Interviewer: The target is a DUF4440 domain-containing protein from Cyanobacteriota: MNSVMIETIRNFSKRWNEMSATKNLSGMVALYATDTLWLPPNDARSIGTIAVRETYERLFQAQNISLVHTTDNIMVSKLGDMATEIGAYELSMDTPQGEFKDKGKYFFLLIKVDGEWKIAADMFNSDKPVLEQRS

The starting binder is a nanobody, numbered sequentially along its chain: QVQLQESGGGLVQPGGSLRLSCAASGDTSEFSRTGWYRQSPGKQRELVATISSYGRANHVYSVKGRFTISRENAKNAWYLQMNSLKPEDTGVYYCHASIFWYVLSWGQGTQVTVSS

How does it sit?

Designer: In CDR1 and CDR2, the binder's Arg33, Thr50 and Asn58 gather around target Asp43, while its Ser52, Tyr54 and Arg56 meet target Glu54. Its CDR3 aromatics, Phe100, Trp101 and Tyr102, lie against a largely hydrophobic surface. All structures, and all verdicts on whether binding rises, falls or holds, are computed rather than measured.

Interviewer: Does swapping Phe31 to Leu lose predicted affinity?

Designer: No, it is roughly preserved. This CDR1 phenylalanine only grazes target Arg58. Leucine hydrogen-bonds to that arginine through its backbone, while the binder's Ser29 loses a similar bond. The ring seems dispensable, but the start remains the running best.

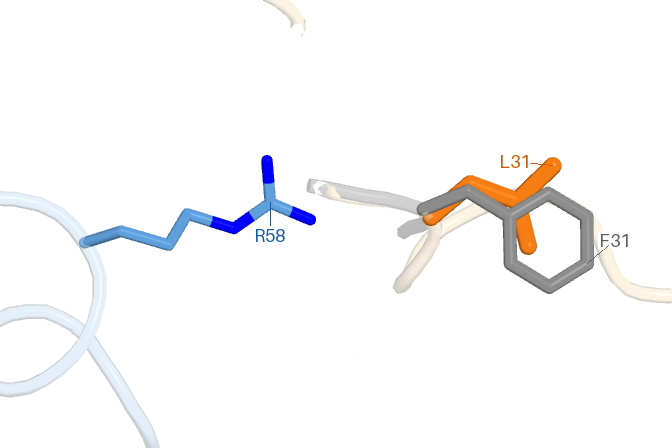
Phe31 to Leu beside target Arg58, with the old side chain gray, the new one orange and the target's residues blue. The close-ups each come from a single predicted structure, whose polar contacts are dashed; the text goes by what most predictions agree on, which may be fewer bonds.

Interviewer: Is Arg33 to Gln harmful or helpful to the complex?

Designer: Harmful, in the prediction. Arginine lies against target Asp43 and forms a salt bridge with it. Glutamine, shorter and neutral, hardly reaches it, which suggests the charge pairing matters. Arg33 stays.

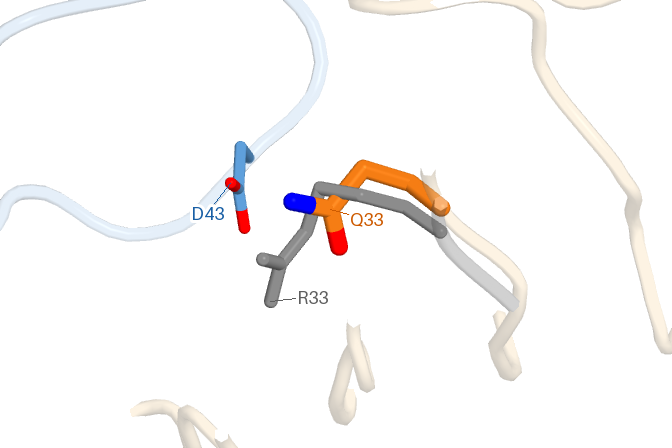
Arg33 to Gln beside target Asp43.

Interviewer: With Ser53 to Gln and Arg56 to Lys, is the candidate stronger or weaker than the running best?

Designer: A weaker binder, as modelled. In CDR2, Ser53's hydrogen bond to target Arg58 goes, as do Arg56's bond to target Ser46 and salt bridge with target Glu54. Lysine keeps the charge but finds no stable partner, and the binder shifts. Either swap could be responsible; neither is kept.

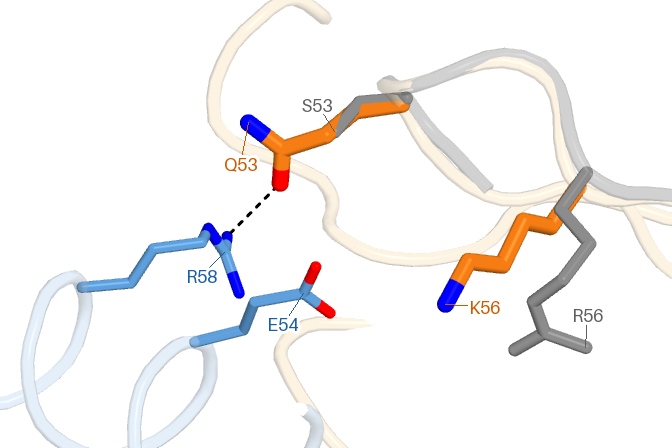
Ser53 to Gln and Arg56 to Lys near target Glu54 and Arg58, with the old binder laid onto the new pose.

Interviewer: Briefly, what is the expected effect of Tyr54 to Arg with Asn58 to Glu?

Designer: They are expected to diminish binding. Arginine gives up tyrosine's packing against target Glu54. Asn58 hydrogen-bonds to target Asp43, Ser46 and nearby backbone, whereas glutamate puts a negative charge beside Asp43. Repulsion may contribute to the altered pose, and both swaps are dropped.

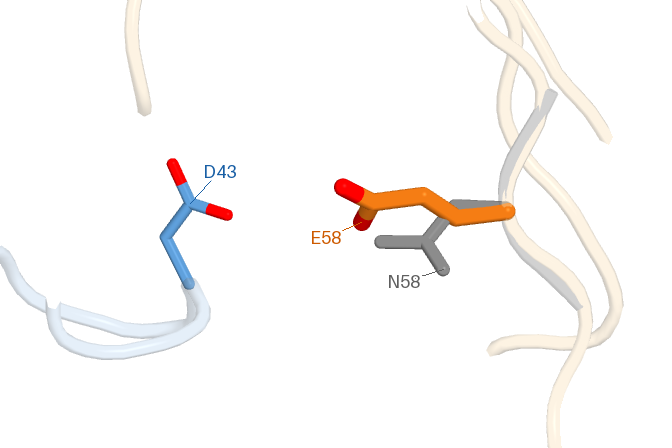
Asn58 to Glu near target Asp43, with the old binder laid onto the new pose.

Interviewer: What would you anticipate from Arg33 to Tyr with Thr50 to Pro?

Designer: A large predicted decline. Neither new residue holds the target, so Asp43 there loses both the salt bridge and threonine's hydrogen bond, and the binder moves. Proline might also distort the strand leading into CDR2. The running best is unchanged.

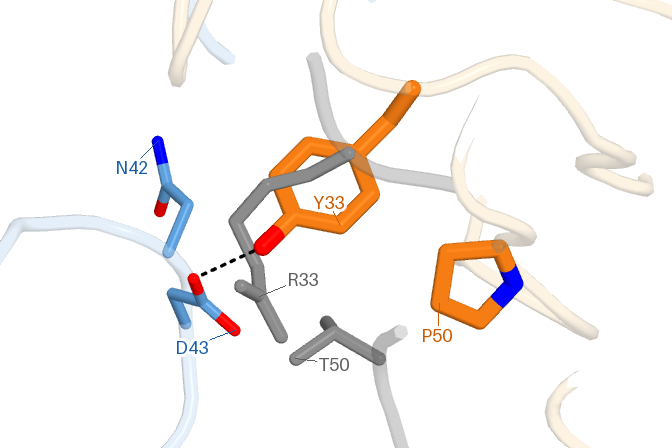
Arg33 to Tyr and Thr50 to Pro near target Asn42 and Asp43.

Interviewer: Any binding benefit from Thr50 to Leu with Arg56 to Lys?

Designer: None; the pair is a predicted liability. Leucine has no hydroxyl to offer target Asp43, and lysine again fails to take over arginine's hold on target Glu54. Both lose steady contact as the pose changes, so the candidate is set aside.

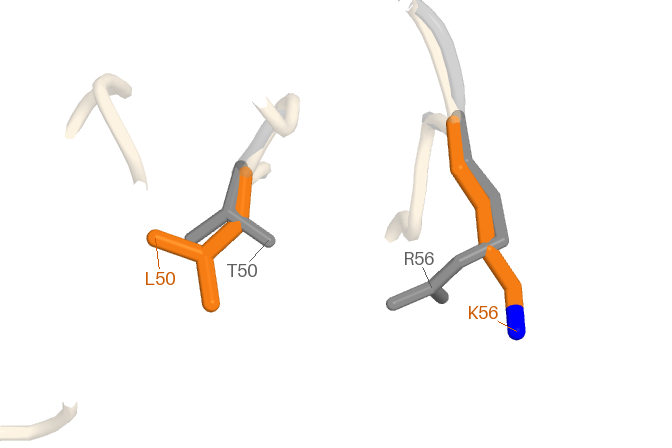
Thr50 to Leu and Arg56 to Lys, with the old binder laid onto the new pose and no target residue close enough to draw.

Interviewer: Does Val103 to Ile lose affinity?

Designer: No, it gains predicted affinity. In CDR3, valine merely brushes target Leu131, whereas isoleucine rests against target Asn42. The extra carbon probably improves the fit. This becomes the running best.

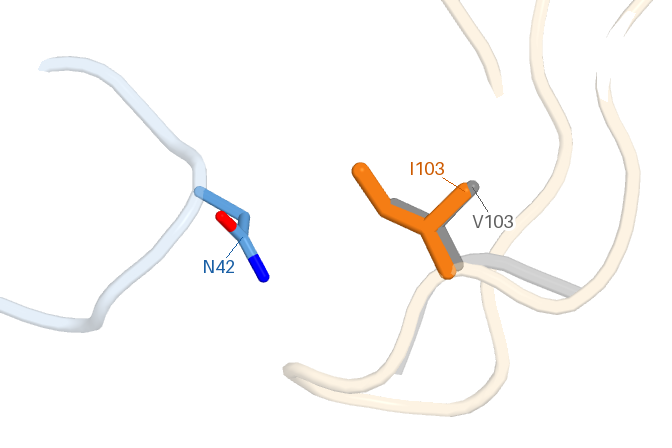
Val103 to Ile beside target Asn42.

Interviewer: Is Ser32 to Asp with Leu104 to Val harmful or helpful?

Designer: Helpful, by the computation. CDR1's Ser32 simply leans on target Arg58, while aspartate forms a salt bridge with it. In CDR3, leucine scarcely meets the target and valine has no lasting contact. The binder's Tyr54 also gains a hydrogen bond to target Glu57, though its Ser53 loses one to target Arg58. The charge pair is a plausible cause, but the swaps are not separated. Both carry forward.

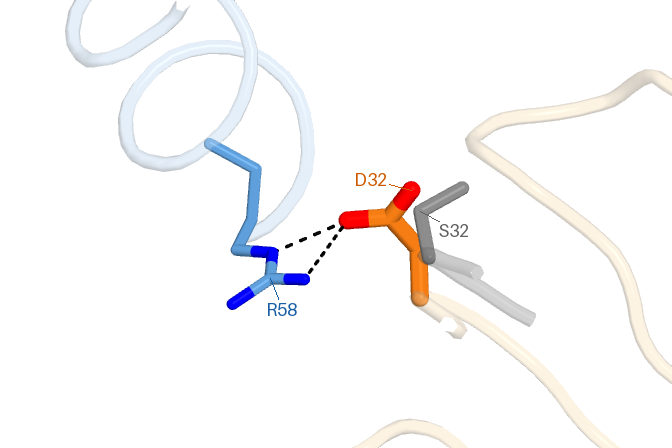
Ser32 to Asp beside target Arg58.

Interviewer: Stronger or weaker with Asp32 to Gly and Arg56 to Asp?

Designer: Much weaker, as predicted. Glycine removes the new salt bridge. Aspartate at 56 loses the one to target Glu54 and retains only packing on target Ile50; an acid probably sits poorly near that glutamate. Neither is adopted.

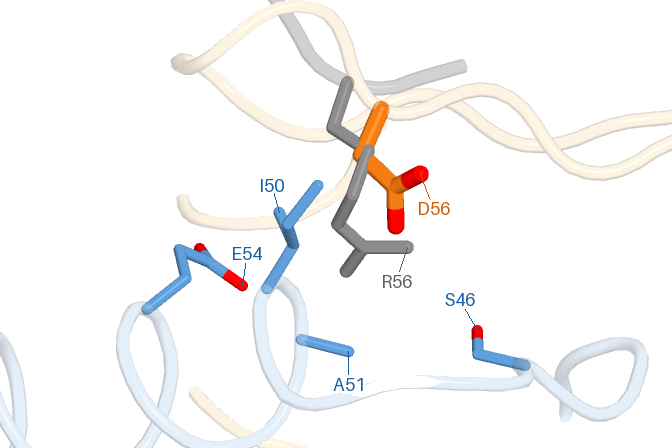
Arg56 to Asp among target Ser46, Ile50, Ala51 and Glu54.

Interviewer: In short, what should Ser52 to Thr with Phe100 to Leu do?

Designer: They are expected to diminish binding sharply. Threonine keeps a hydroxyl yet loses serine's hydrogen bond to target Glu54, perhaps because its methyl gets in the way. Leucine still touches target Leu59 and Met93 but misses target Arg58, which the larger ring reaches. The blame cannot be divided, and both are discarded.

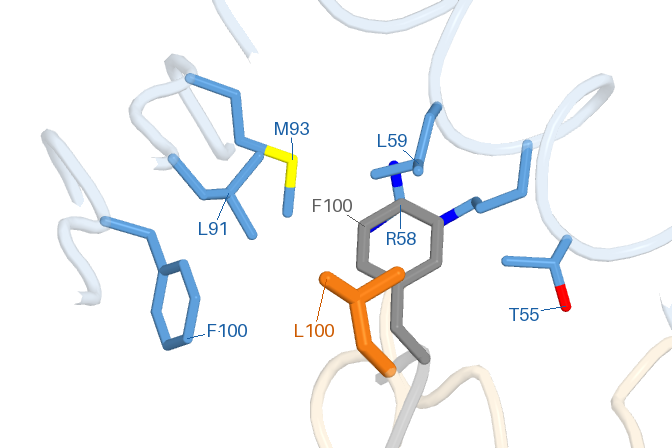
The binder's Phe100 to Leu among target Thr55, Arg58, Leu59, Leu91, Met93 and Phe100.

Interviewer: What would you anticipate from Arg56 to Ser with Trp101 to Tyr?

Designer: A predicted improvement. Serine replaces arginine's salt bridge to target Glu54 with a hydrogen bond. Tyrosine keeps tryptophan's contacts with target Pro41, Asn42 and Phe124, gives up Leu59 and Leu91, packs against Pro40 and Asp43, and hydrogen-bonds to Trp38 and Thr55. A slimmer ring with a polar tip may suit this partly polar site, though neither swap is tested alone. The binder resettles, losing Asp32's salt bridge, and this becomes the running best.

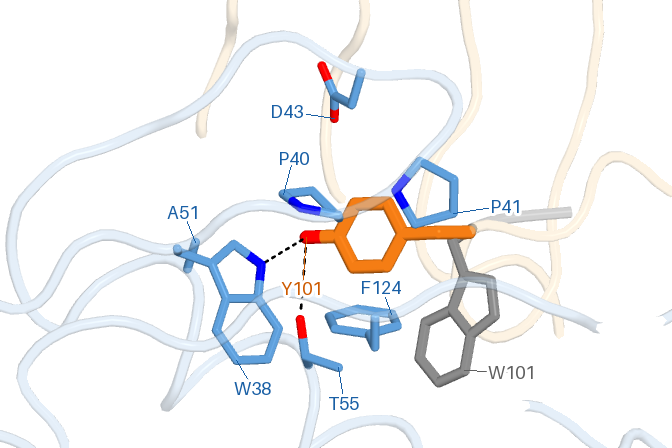
Trp101 to Tyr among target Trp38, Pro40, Pro41, Asp43, Thr55 and Phe124.

Interviewer: Any binding benefit from Ser29 to Arg?

Designer: No predicted benefit, and no harm. This CDR1 position bonds to target Arg58 through its backbone, which either residue can do. Arginine adds contact with target Pro96, apparently worth little. Serine stays.

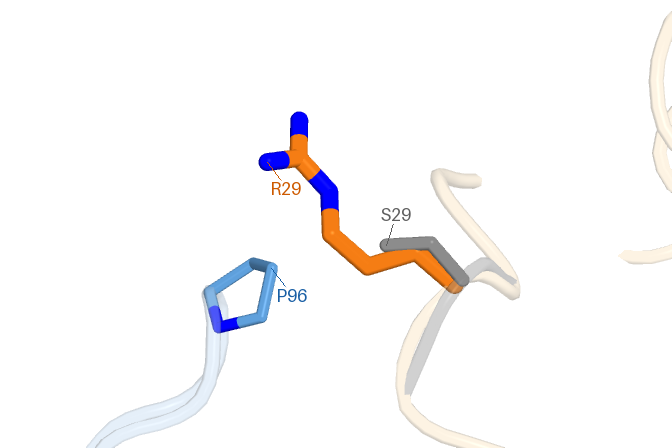
Ser29 to Arg beside target Pro96.

Interviewer: Does Tyr102 to Glu with Ser105 to Asn lose affinity?

Designer: No, modelled affinity is about the same. Glutamate gives up tyrosine's contacts with target Ser126 and the Pro129 backbone. It gains a salt bridge with target Lys128 but sits near target Asp102, so attraction and repulsion may cancel. Position 105, also in CDR3, contributes little contact either way. The running best stands.

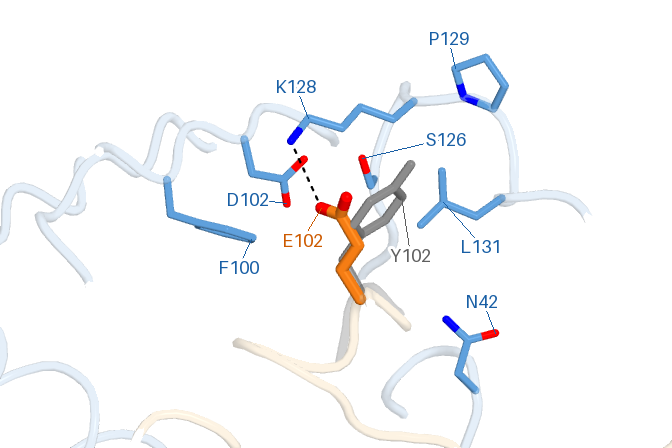
Tyr102 to Glu near target Phe100, Asp102, Ser126, Lys128 and Pro129.

Interviewer: Is Tyr54 to Glu with Ile103 to Leu harmful or helpful?

Designer: It is predicted to be harmful. Tyrosine lies against target Glu54 and Glu57, and the swap puts another negative charge beside them. Leucine still packs against target Asn42, so repulsion is the likelier explanation. Neither swap is kept.

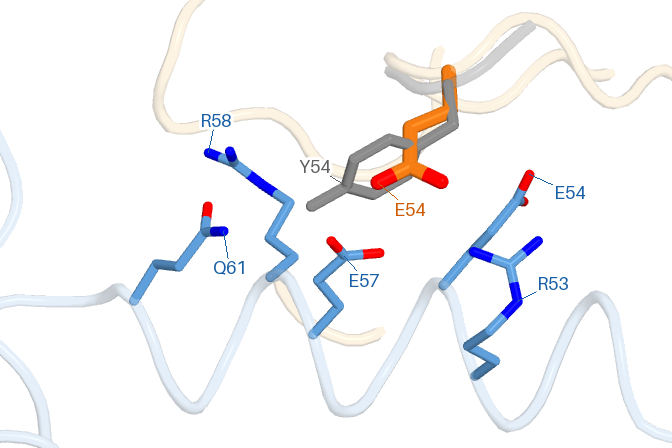
The binder's Tyr54 to Glu near target Arg53, Glu54, Glu57, Arg58 and Gln61.

Interviewer: Stronger or weaker with Thr50 to Ile and Val104 to Leu?

Designer: A far weaker binder, as computed. Isoleucine still touches target Asp43 but cannot hydrogen-bond to it, and the binder's Asn58 loses its bond there too. Leucine at 104 forfeits the contact valine now makes with target Phe100. Every Thr50 replacement so far accompanies a predicted decline, which points to the hydroxyl, although each comes with another swap. Both are rejected.

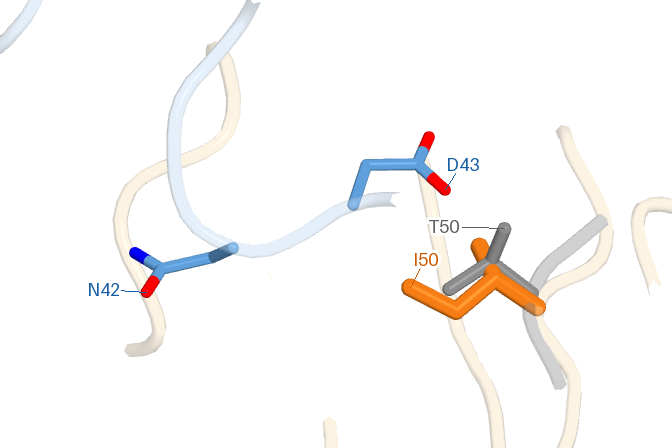
Thr50 to Ile near target Asn42 and Asp43.

Interviewer: Briefly, what is expected from Tyr54 to Asn with Tyr101 to Pro?

Designer: They are expected to diminish binding greatly. No reliable pose emerges, so the new contacts are unknown. The swaps remove the ring lying on target Glu54 and Glu57 and the one bonded to target Trp38 and Thr55, and proline may also bend CDR3. Both tyrosines stay.

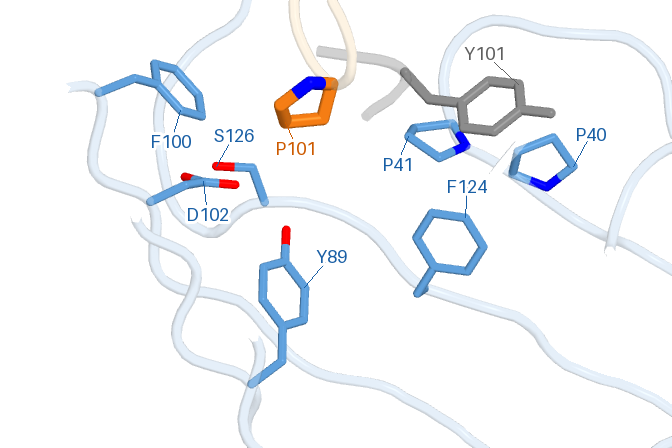
Tyr101 to Pro with target Pro40, Pro41, Tyr89, Phe100, Asp102, Phe124 and Ser126.

Interviewer: Which design comes out best overall?

Designer: The one combining Ser32 to Asp, Arg56 to Ser, Trp101 to Tyr, Val103 to Ile and Leu104 to Val. It is predicted to bind far better than the start, with a confidently modelled interface.

Its sequence is: QVQLQESGGGLVQPGGSLRLSCAASGDTSEFDRTGWYRQSPGKQRELVATISSYGSANHVYSVKGRFTISRENAKNAWYLQMNSLKPEDTGVYYCHASIFYYIVSWGQGTQVTVSS

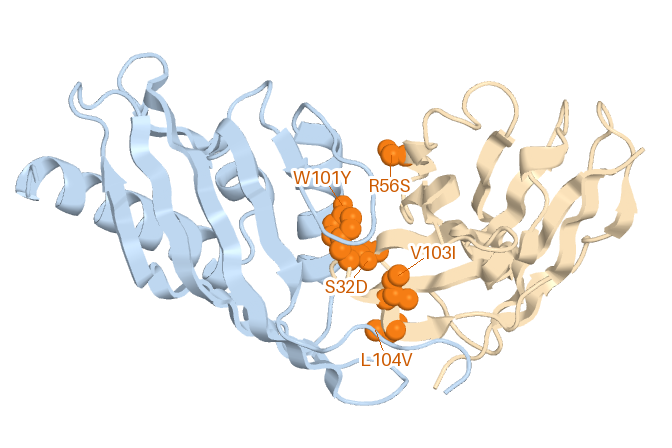
The whole final complex, with the target pale blue, the binder pale orange and the side chains that differ from the start as orange spheres.

Interviewer: What does this target want from a binder?

Designer: The predictions favor positive charge and hydrogen-bond donors around target Asp43, supplied by the binder's Arg33, Thr50 and Asn58. Toward target Glu54, they favor small hydroxyl side chains at binder positions 52 and 56, with a tyrosine ring at 54.

In CDR3, they favor Phe100 against target Leu59, Tyr89, Leu91 and Phe124, Tyr101 bonding to target Trp38 and Thr55, and Ile103 against target Asn42. Binder positions 29, 31, 102 and 105 appear more tolerant.

They disfavor acids beside target Asp43, Glu54 and Glu57, loss of the binder's Arg33 charge or Thr50 hydroxyl, and proline at its positions 50 or 101. Apart from Arg33 and Ile103, these preferences rest on paired swaps and modelled contacts, so each residue's share remains an inference.